# Reshaping an antibody interface against Far upstream element-binding protein 1

Our target came from Far upstream element-binding protein 1: SMNAVQEIMIPASKAGLVIGKGGETIKQLQERAGVKMVMIQDGPQNTGADKPLRITGDPYKVQQAKEMVLELIRDQG

Our starting binder was an antibody Fv: VH: EVQLVQSGAEVKKPGESLKISCKGSGYTFTNNWIGWVRQMPGKGLEWMGIINPYNSGTRYSPSFQGQVTISADKSISTAYLQWSSLKASDTAMYYCARDTVSILLITSDIWGQGTMVTVSS VL: DIQMTQSPSTLSASVGDRVTITCRASQSVRRYLAWYQQRPGKAPKLLIYKASNLQSGVPSRFSGSGSGTEFTLTISSLQPDDFATYYCQHGNFLTSQATFGQGTKVEIK

The two are predicted to dock like this:
Amino acid sequence: SMNAVQEIMIPASKAGLVIGKGGETIKQLQERAGVKMVMIQDGPQNTGADKPLRITGDPYKVQQAKEMVLELIRDQG
Amino acid sequence: EVQLVQSGAEVKKPGESLKISCKGSGYTFTNNWIGWVRQMPGKGLEWMGIINPYNSGTRYSPSFQGQVTISADKSISTAYLQWSSLKASDTAMYYCARDTVSILLITSDIWGQGTMVTVSS
Amino acid sequence: DIQMTQSPSTLSASVGDRVTITCRASQSVRRYLAWYQQRPGKAPKLLIYKASNLQSGVPSRFSGSGSGTEFTLTISSLQPDDFATYYCQHGNFLTSQATFGQGTKVEIK
Repeated sequence: SMNAVQEIMIPASKAGLVIGKGGETIKQLQERAGVKMVMIQDGPQNTGADKPLRITGDPYKVQQAKEMVLELIRDQG
Repeated sequence: EVQLVQSGAEVKKPGESLKISCKGSGYTFTNNWIGWVRQMPGKGLEWMGIINPYNSGTRYSPSFQGQVTISADKSISTAYLQWSSLKASDTAMYYCARDTVSILLITSDIWGQGTMVTVSS
Repeated sequence: DIQMTQSPSTLSASVGDRVTITCRASQSVRRYLAWYQQRPGKAPKLLIYKASNLQSGVPSRFSGSGSGTEFTLTISSLQPDDFATYYCQHGNFLTSQATFGQGTKVEIK
């Protein structure tokens, strides 16, 4: 199937939660959903602005990954 | 008609190898992780591990790490549980189960009918 | 590791009774708890996910509640098909854990 790309906006205060210590959490999220994830870092946006999380993979898997990230933020925040 | 259909009952002797199967139908097999659960006679449910059939990524319960092998063949929508050398204590019912993967947690919404494995001298 | 403890281990009840089963976690699992029913000789069946969500096809007499460390499964009016063993379960992919409670057997009085 064709890959999809979605970006979701992550509050700056939650970016560390999504990435995890040493990148461990984002690595596990990628494994769970079967997708690639990249937190987009931008110098001007590091002033508290939301950060884009780019998710790439099978369309269904990308949707699952989005839901996992949002749930993590909601439940661990 | 989402179903997980497992291979038939097995009677084995200690030291023999065994591979049992779990075939999914009625859904896209690679959309969900598949877990394996042991139930020893008269006892409760024990999670053994899970596999992502999309990429064969696996996770094992610490109690079962190194004791069994979980694998999948996505071309035939089948997951497997395998022992290289059975013990009498492996006598149990083994279930496969589909994970309800829209969330971070492991929760099993569809279960196979179970495969009884009896290991005795 | 998170341990799940159910009470009671065995419960005797009559058709029509309200039945309550408790599940306690050794540390907070927030709302990430599921309940399963297993009838004798049958595979487990998902009843409740995420503490309180009724799985499709499950009768409305089943309900779940709780968060954190204490959860309950309630059967508002026990039916003949409900004599079974019930399991709570917490599963966490980040820690590679899926832990069942020891089970609660609901028997005919």

The site was mostly helical, taking in Gln28, Glu31 and Arg32, then Tyr60, Lys61 and Gln64, and on through Met68 to Glu71, Asp75 and Gln76. I'll mark heavy-chain residues H: and light-chain residues L:, numbered sequentially along each chain, and leave target residues unprefixed.

Every structure and every verdict on binding here was computed, not measured. Each variant was built on the best design so far, which I'll call the template.

## L:R30Q/L:F93D

We began in the light chain, where L:Arg30 hydrogen-bonded to the backbone of Asp75 and L:Phe93 lay against Arg32. The predicted outcome for target engagement was a loss.

L:Gln30 only grazed the target. L:Asp93 formed a salt bridge with Arg32, but the backbone bond from H:Leu105 to that arginine disappeared. The new charge pair may not have repaid what it displaced.

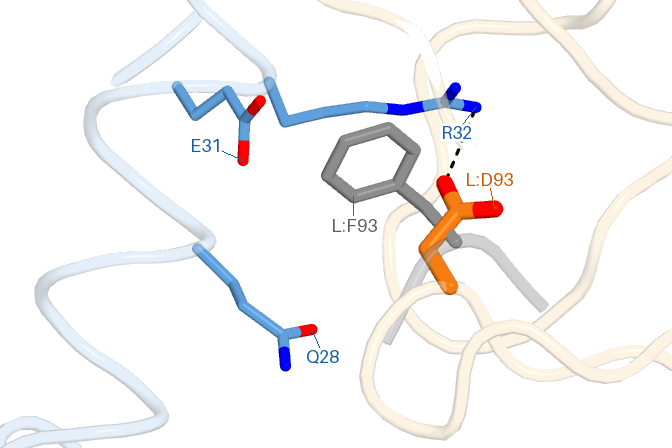
L:F93D beside Gln28, Glu31 and Arg32, with the old side chain gray, the new one orange and target residues blue. Dashes in these pictures mark polar contacts in a single prediction; the text goes by what most predictions agree on, which may be fewer bonds.

## H:Y54K/H:I103V

In the heavy chain, H:Tyr54 rested on Lys61 and H:Ile103 on Glu71. With these mutations, the modelled interaction was undermined.

H:Val103 gained a backbone bond to Arg32, but H:Lys54 put a positive charge near Lys61, and H:Thr30 and H:Asn31 lost their hold on Tyr60, Lys61 and Gln64. Repulsion was a plausible cause.

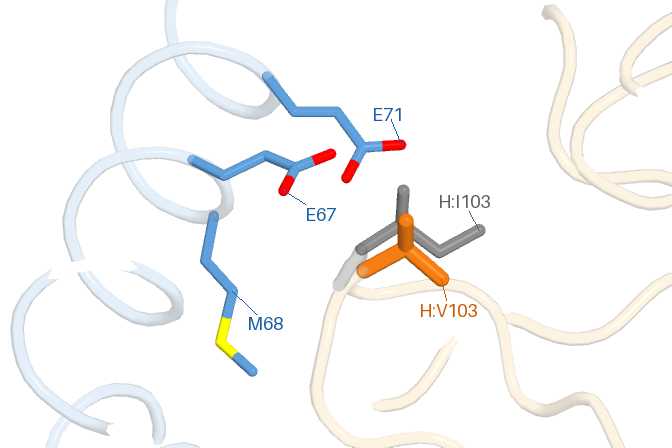
H:I103V with Glu67, Met68 and Glu71.

## H:Y54K

Here the tyrosine against Lys61 was replaced on its own. Predicted binding strength was lower than the template's.

The same neighboring contacts vanished, so the lysine was sufficient to do that damage. Most likely, two positive charges so close together pushed this edge of the interface apart.

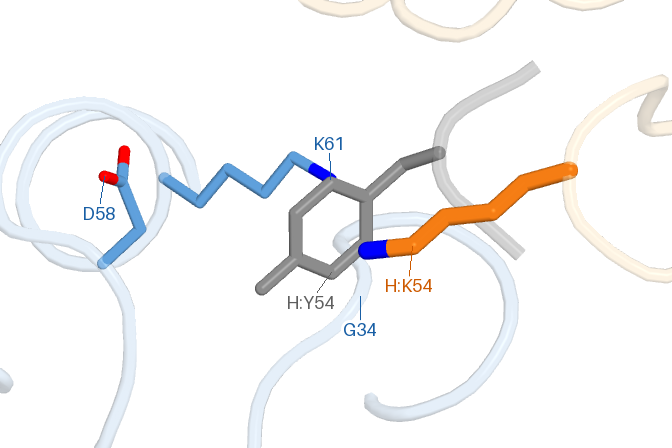
H:Y54K with Gly34, Asp58 and Lys61.

## L:R30H

Next came another single mutation, at the arginine bonded to the Asp75 backbone. This variant was expected to bind about as strongly as the template.

The histidine made no lasting contact, which suggested the original bond was dispensable. We kept the template, as with every tie.

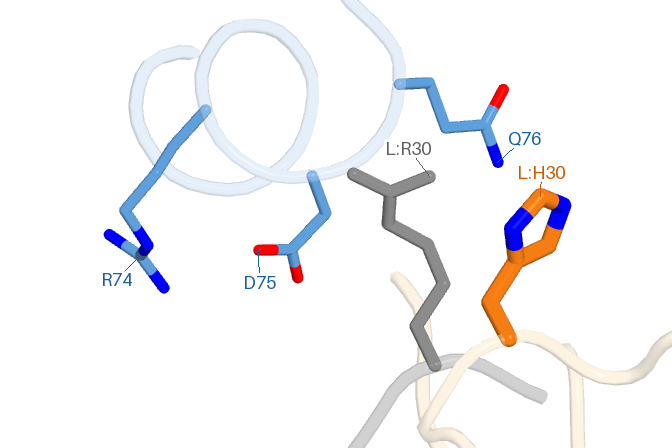
L:R30H with Arg74, Asp75 and Gln76.

## H:I106W

H:Ile106, in the third heavy-chain loop, only brushed Arg32. By prediction, tryptophan there was a wash.

It too only brushed Arg32, while H:Asn31 lost its backbone bond to Gln64. The extra bulk apparently found nothing useful to do.

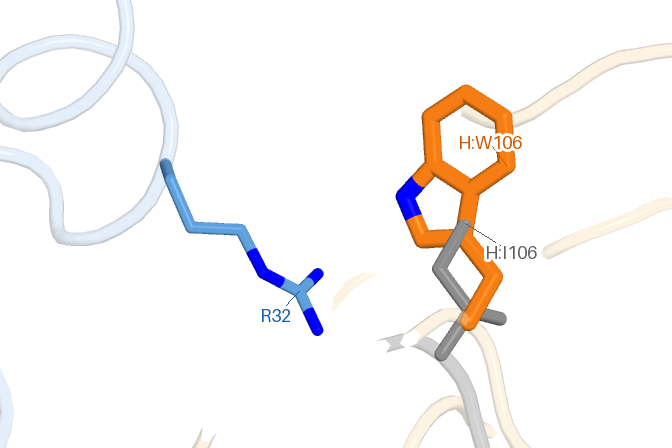
H:I106W with Arg32.

## H:D99T/H:I103Y

H:Asp99 formed a salt bridge with Arg32, and H:Ile103 leaned on Glu71. The computed outcome was a large loss.

The complex could not be modelled reliably, so I have no new contacts to describe. Removing the charge or crowding position 103 could each have been responsible.

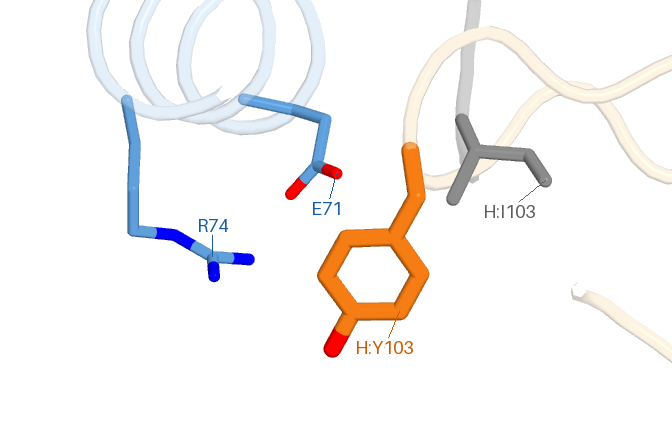
H:I103Y with Glu71 and Arg74.

## H:N31V/H:V101E

H:Asn31 touched Tyr60 and bonded through its backbone to Gln64, which H:Val101 also touched. These mutations weakened the predicted interaction.

Yet H:Val31 kept those contacts and added a backbone bond to Lys61, and H:Glu101 hydrogen-bonded to Tyr60 and Gln64. The contacts did not explain the result, though stripping water from a charged group can cost more than its bonds return.

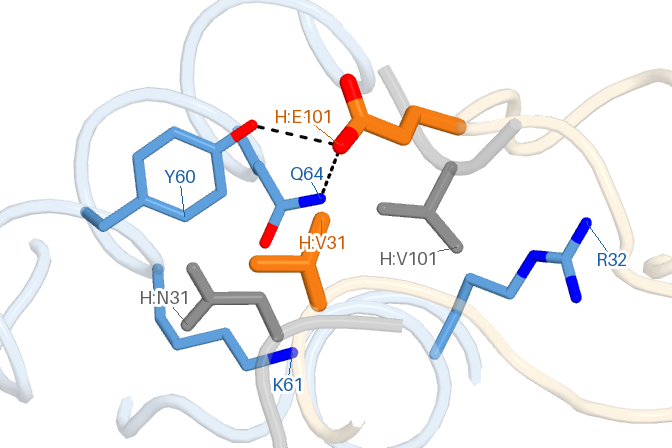
H:N31V/H:V101E with Arg32, Tyr60, Lys61 and Gln64.

## H:S102W/L:Y32W

H:Ser102 grazed Met68, while L:Tyr32 both lay against Asp75 and hydrogen-bonded to it. Modelled binding for this variant fell below the template's.

H:Trp102 settled against Gln64 and made a backbone bond to it, as H:Asn31 lost its own. L:Trp32 kept the bond to Asp75 but not the packing. Either large ring may have fitted poorly.

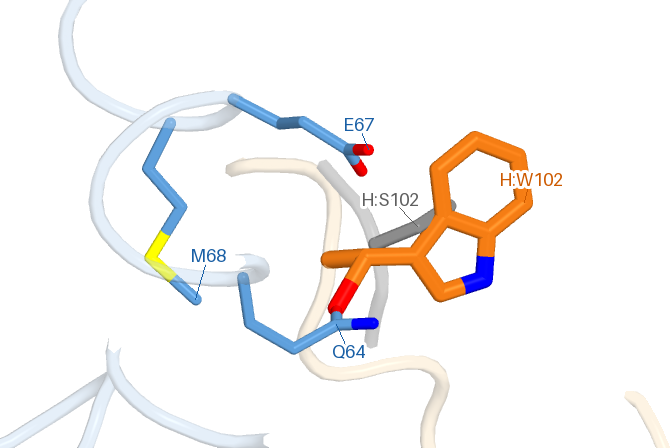
H:S102W with Gln64, Glu67 and Met68.

## H:L104I/L:F93L

H:Leu104 lightly touched Glu71 and Leu72, and L:Phe93 sat against Arg32. This binder was predicted to bind more weakly than the template.

No trustworthy arrangement of the complex emerged, so the cause stayed uncertain. Both mutations preserved hydrophobic character, hinting that shape mattered in at least one place.

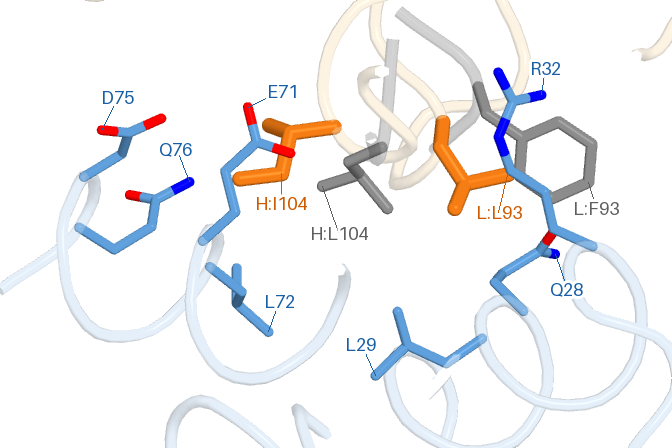
H:L104I/L:F93L with target residues including Arg32, Glu71 and Leu72.

## H:N31D/H:R59N

H:Asn31 contacted Tyr60 and Gln64, and H:Arg59 formed a salt bridge with Glu31. In the prediction, this pair was a setback.

H:Asp31 gained a salt bridge with Lys61, but H:Asn59 fell out of contact and L:Leu94 stopped packing against Gln28. Perhaps the bridge surrendered was worth more than the one gained.

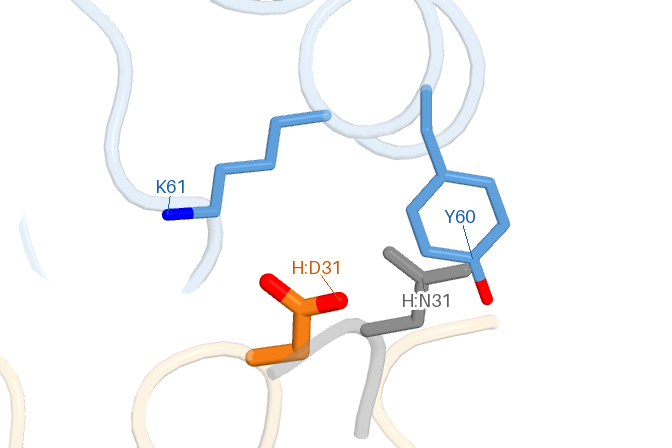
H:N31D with Tyr60 and Lys61.

## H:I103S

We returned to the isoleucine lying against Glu71. The predicted outcome for engagement was an improvement, and this became the template.

H:Ser103 hydrogen-bonded to Glu71 and, through its backbone, to Arg32. Next door, H:Leu104 nestled against Leu29 and Met68, although H:Asn31 lost Gln64 and H:Tyr54 lost Lys61. A small hydroxyl plausibly suited the carboxylate better than hydrocarbon did, and let the loop settle.

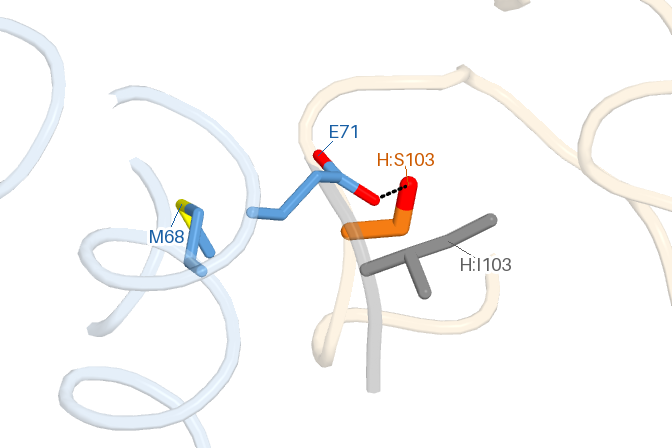
H:I103S with Met68 and Glu71.

## H:V101S/H:L105S

In the same loop, H:Val101 touched Gln64 and H:Leu105 made a backbone bond to Arg32. With two more serines, the modelled interaction was reinforced, and we carried both forward.

H:Ser101 made only glancing contacts, H:Ser105 kept the backbone bond, and H:Tyr54 returned to Lys61. H:Thr100 lost a backbone bond to Arg32. Less bulk may have eased the fit, but the contacts offered no clear explanation.

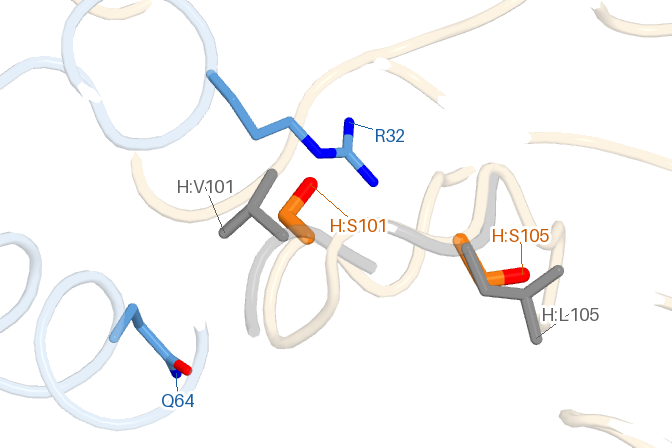
H:V101S/H:L105S with Arg32 and Gln64.

## H:S102V/L:F93H

H:Ser102 skimmed Gln64, Glu67 and Met68, and L:Phe93 now lay against Glu31 and Arg32. Computed binding strength was about level with the template's.

Both new side chains hardly reached the target. Arg32 lost its bonds to H:Asp99 and H:Ser103, but its backbone gained one from H:Asn52, and H:Trp33 met Met68. Gains and losses may have cancelled.

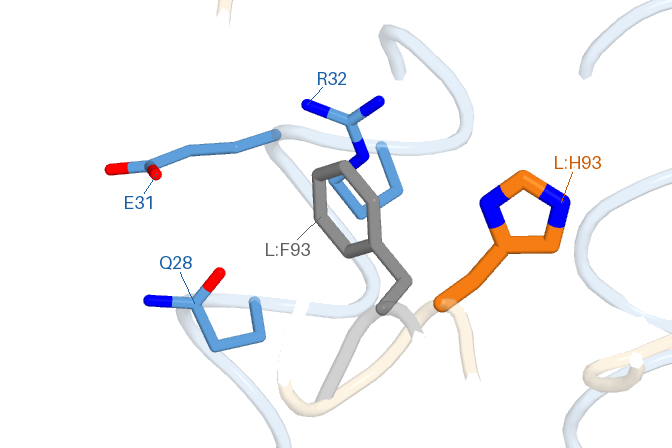
L:F93H with Gln28, Glu31 and Arg32.

## H:G57V/L:N92Y

Neither H:Gly57 nor L:Asn92 had a consistent target contact. This variant was predicted to bind more strongly, and it became the template.

H:Val57 rested against Glu31, while H:Asn52 and H:Asn55 bonded to that residue's backbone and H:Tyr54 reached Gly34. L:Tyr92 hydrogen-bonded to Gln76, which L:Arg30 released. Both idle positions had found partners, though I cannot divide the credit.

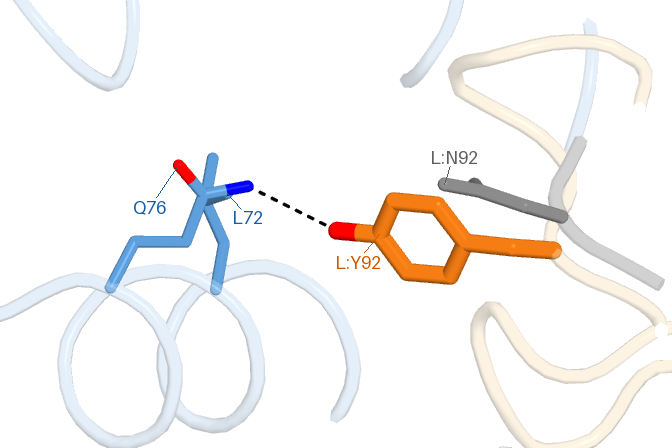
L:N92Y with Leu72 and Gln76.

## H:V57D/L:Y92T

The next mutations replaced that valine against Glu31 and that tyrosine bonded to Gln76. This was predicted to be a major setback.

H:Asp57 placed a negative charge beside Glu31, the neighboring contacts with the Glu31 backbone and Gly34 disappeared, and L:Thr92 made no lasting contact. Repulsion and lost reach probably outweighed new bonds to Gln64 and Glu71.

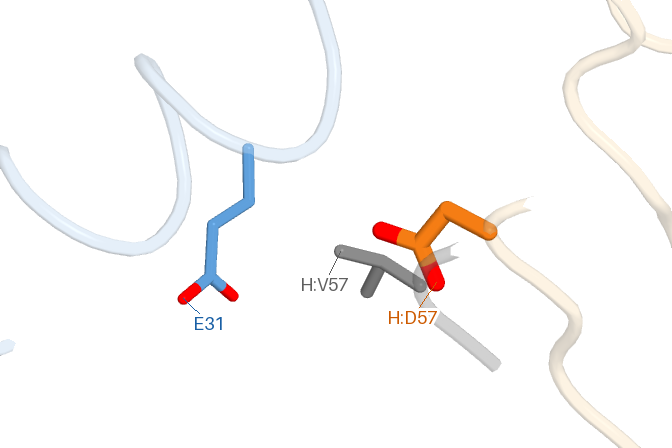
H:V57D with Glu31.

## H:N55I

H:Asn55 hydrogen-bonded to the backbone of Glu31. The expected outcome for engagement was essentially no change.

The isoleucine lay against Glu31 instead, and H:Asn31 gained a hydrogen bond to Lys61. These contacts seemingly made up for the lost bond.

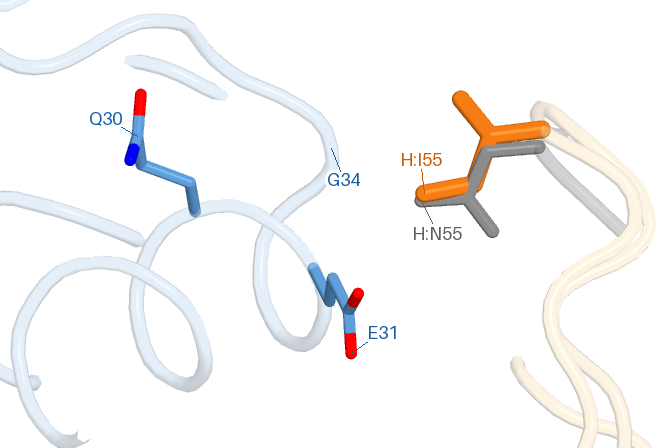
H:N55I with Gln30, Glu31 and Gly34.

## H:N31W/H:N55Q

H:Asn31 sat against Tyr60, and H:Asn55 still held the Glu31 backbone. These mutations undermined the predicted interaction.

H:Trp31 stayed on Tyr60 and made a backbone bond to Lys61, but H:Gln55 lost touch with the target. H:Thr30 released Lys61, and H:Tyr54 left both Lys61 and Gly34. Larger side chains may have unsettled the two adjacent loops.

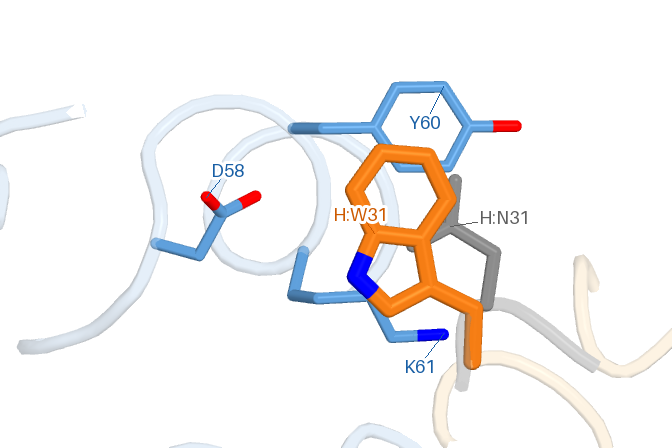
H:N31W with Asp58, Tyr60 and Lys61.

## What this target asked of a binder

The best design carried H:G57V/H:V101S/H:I103S/H:L105S/L:N92Y. It was predicted to bind far better than the start, with a confidently modelled interface.

Here is its sequence: VH: EVQLVQSGAEVKKPGESLKISCKGSGYTFTNNWIGWVRQMPGKGLEWMGIINPYNSVTRYSPSFQGQVTISADKSISTAYLQWSSLKASDTAMYYCARDTSSSLSITSDIWGQGTMVTVSS VL: DIQMTQSPSTLSASVGDRVTITCRASQSVRRYLAWYQQRPGKAPKLLIYKASNLQSGVPSRFSGSGSGTEFTLTISSLQPDDFATYYCQHGYFLTSQATFGQGTKVEIK

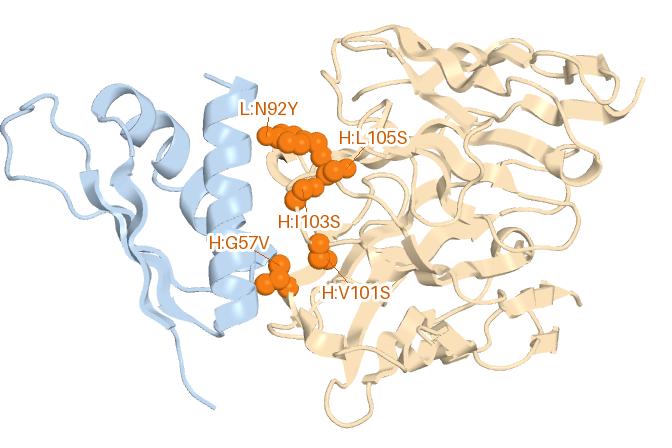
The whole final complex, with the target pale blue, the binder pale orange and side chains that differ from the start as orange spheres.

So what did the predictions favor? At the center, they favored surrounding Arg32, with an acid at H:Asp99, aromatic rings at H:Trp33 and L:Phe93, and backbone bonds from H:Ser103 and H:Ser105. Small polar residues suited heavy positions 101, 103 and 105, with 103 the only one tested alone. Between them, hydrophobic H:Leu104 lay against Met68, Glu71 and Leu72.

Around that center, the favored design met Glu31 with positive H:Arg59, nonpolar H:Val57 and backbone-binding asparagines at H:52 and H:55, where the latter could also be isoleucine. H:Tyr54 covered Gly34 and Lys61. In the light chain, L:Lys50 paired with Glu71, L:Leu94 held Gln28, and L:Tyr32 and L:Tyr92 hydrogen-bonded to Asp75 and Gln76.

The predictions argued against a positive charge beside Lys61 and, on paired evidence, against a negative one beside Glu31 or giving up the side chains at H:Asp99 and H:Arg59. Added bulk in the third heavy-chain loop never brought a predicted gain, and a new salt bridge was no guarantee of one.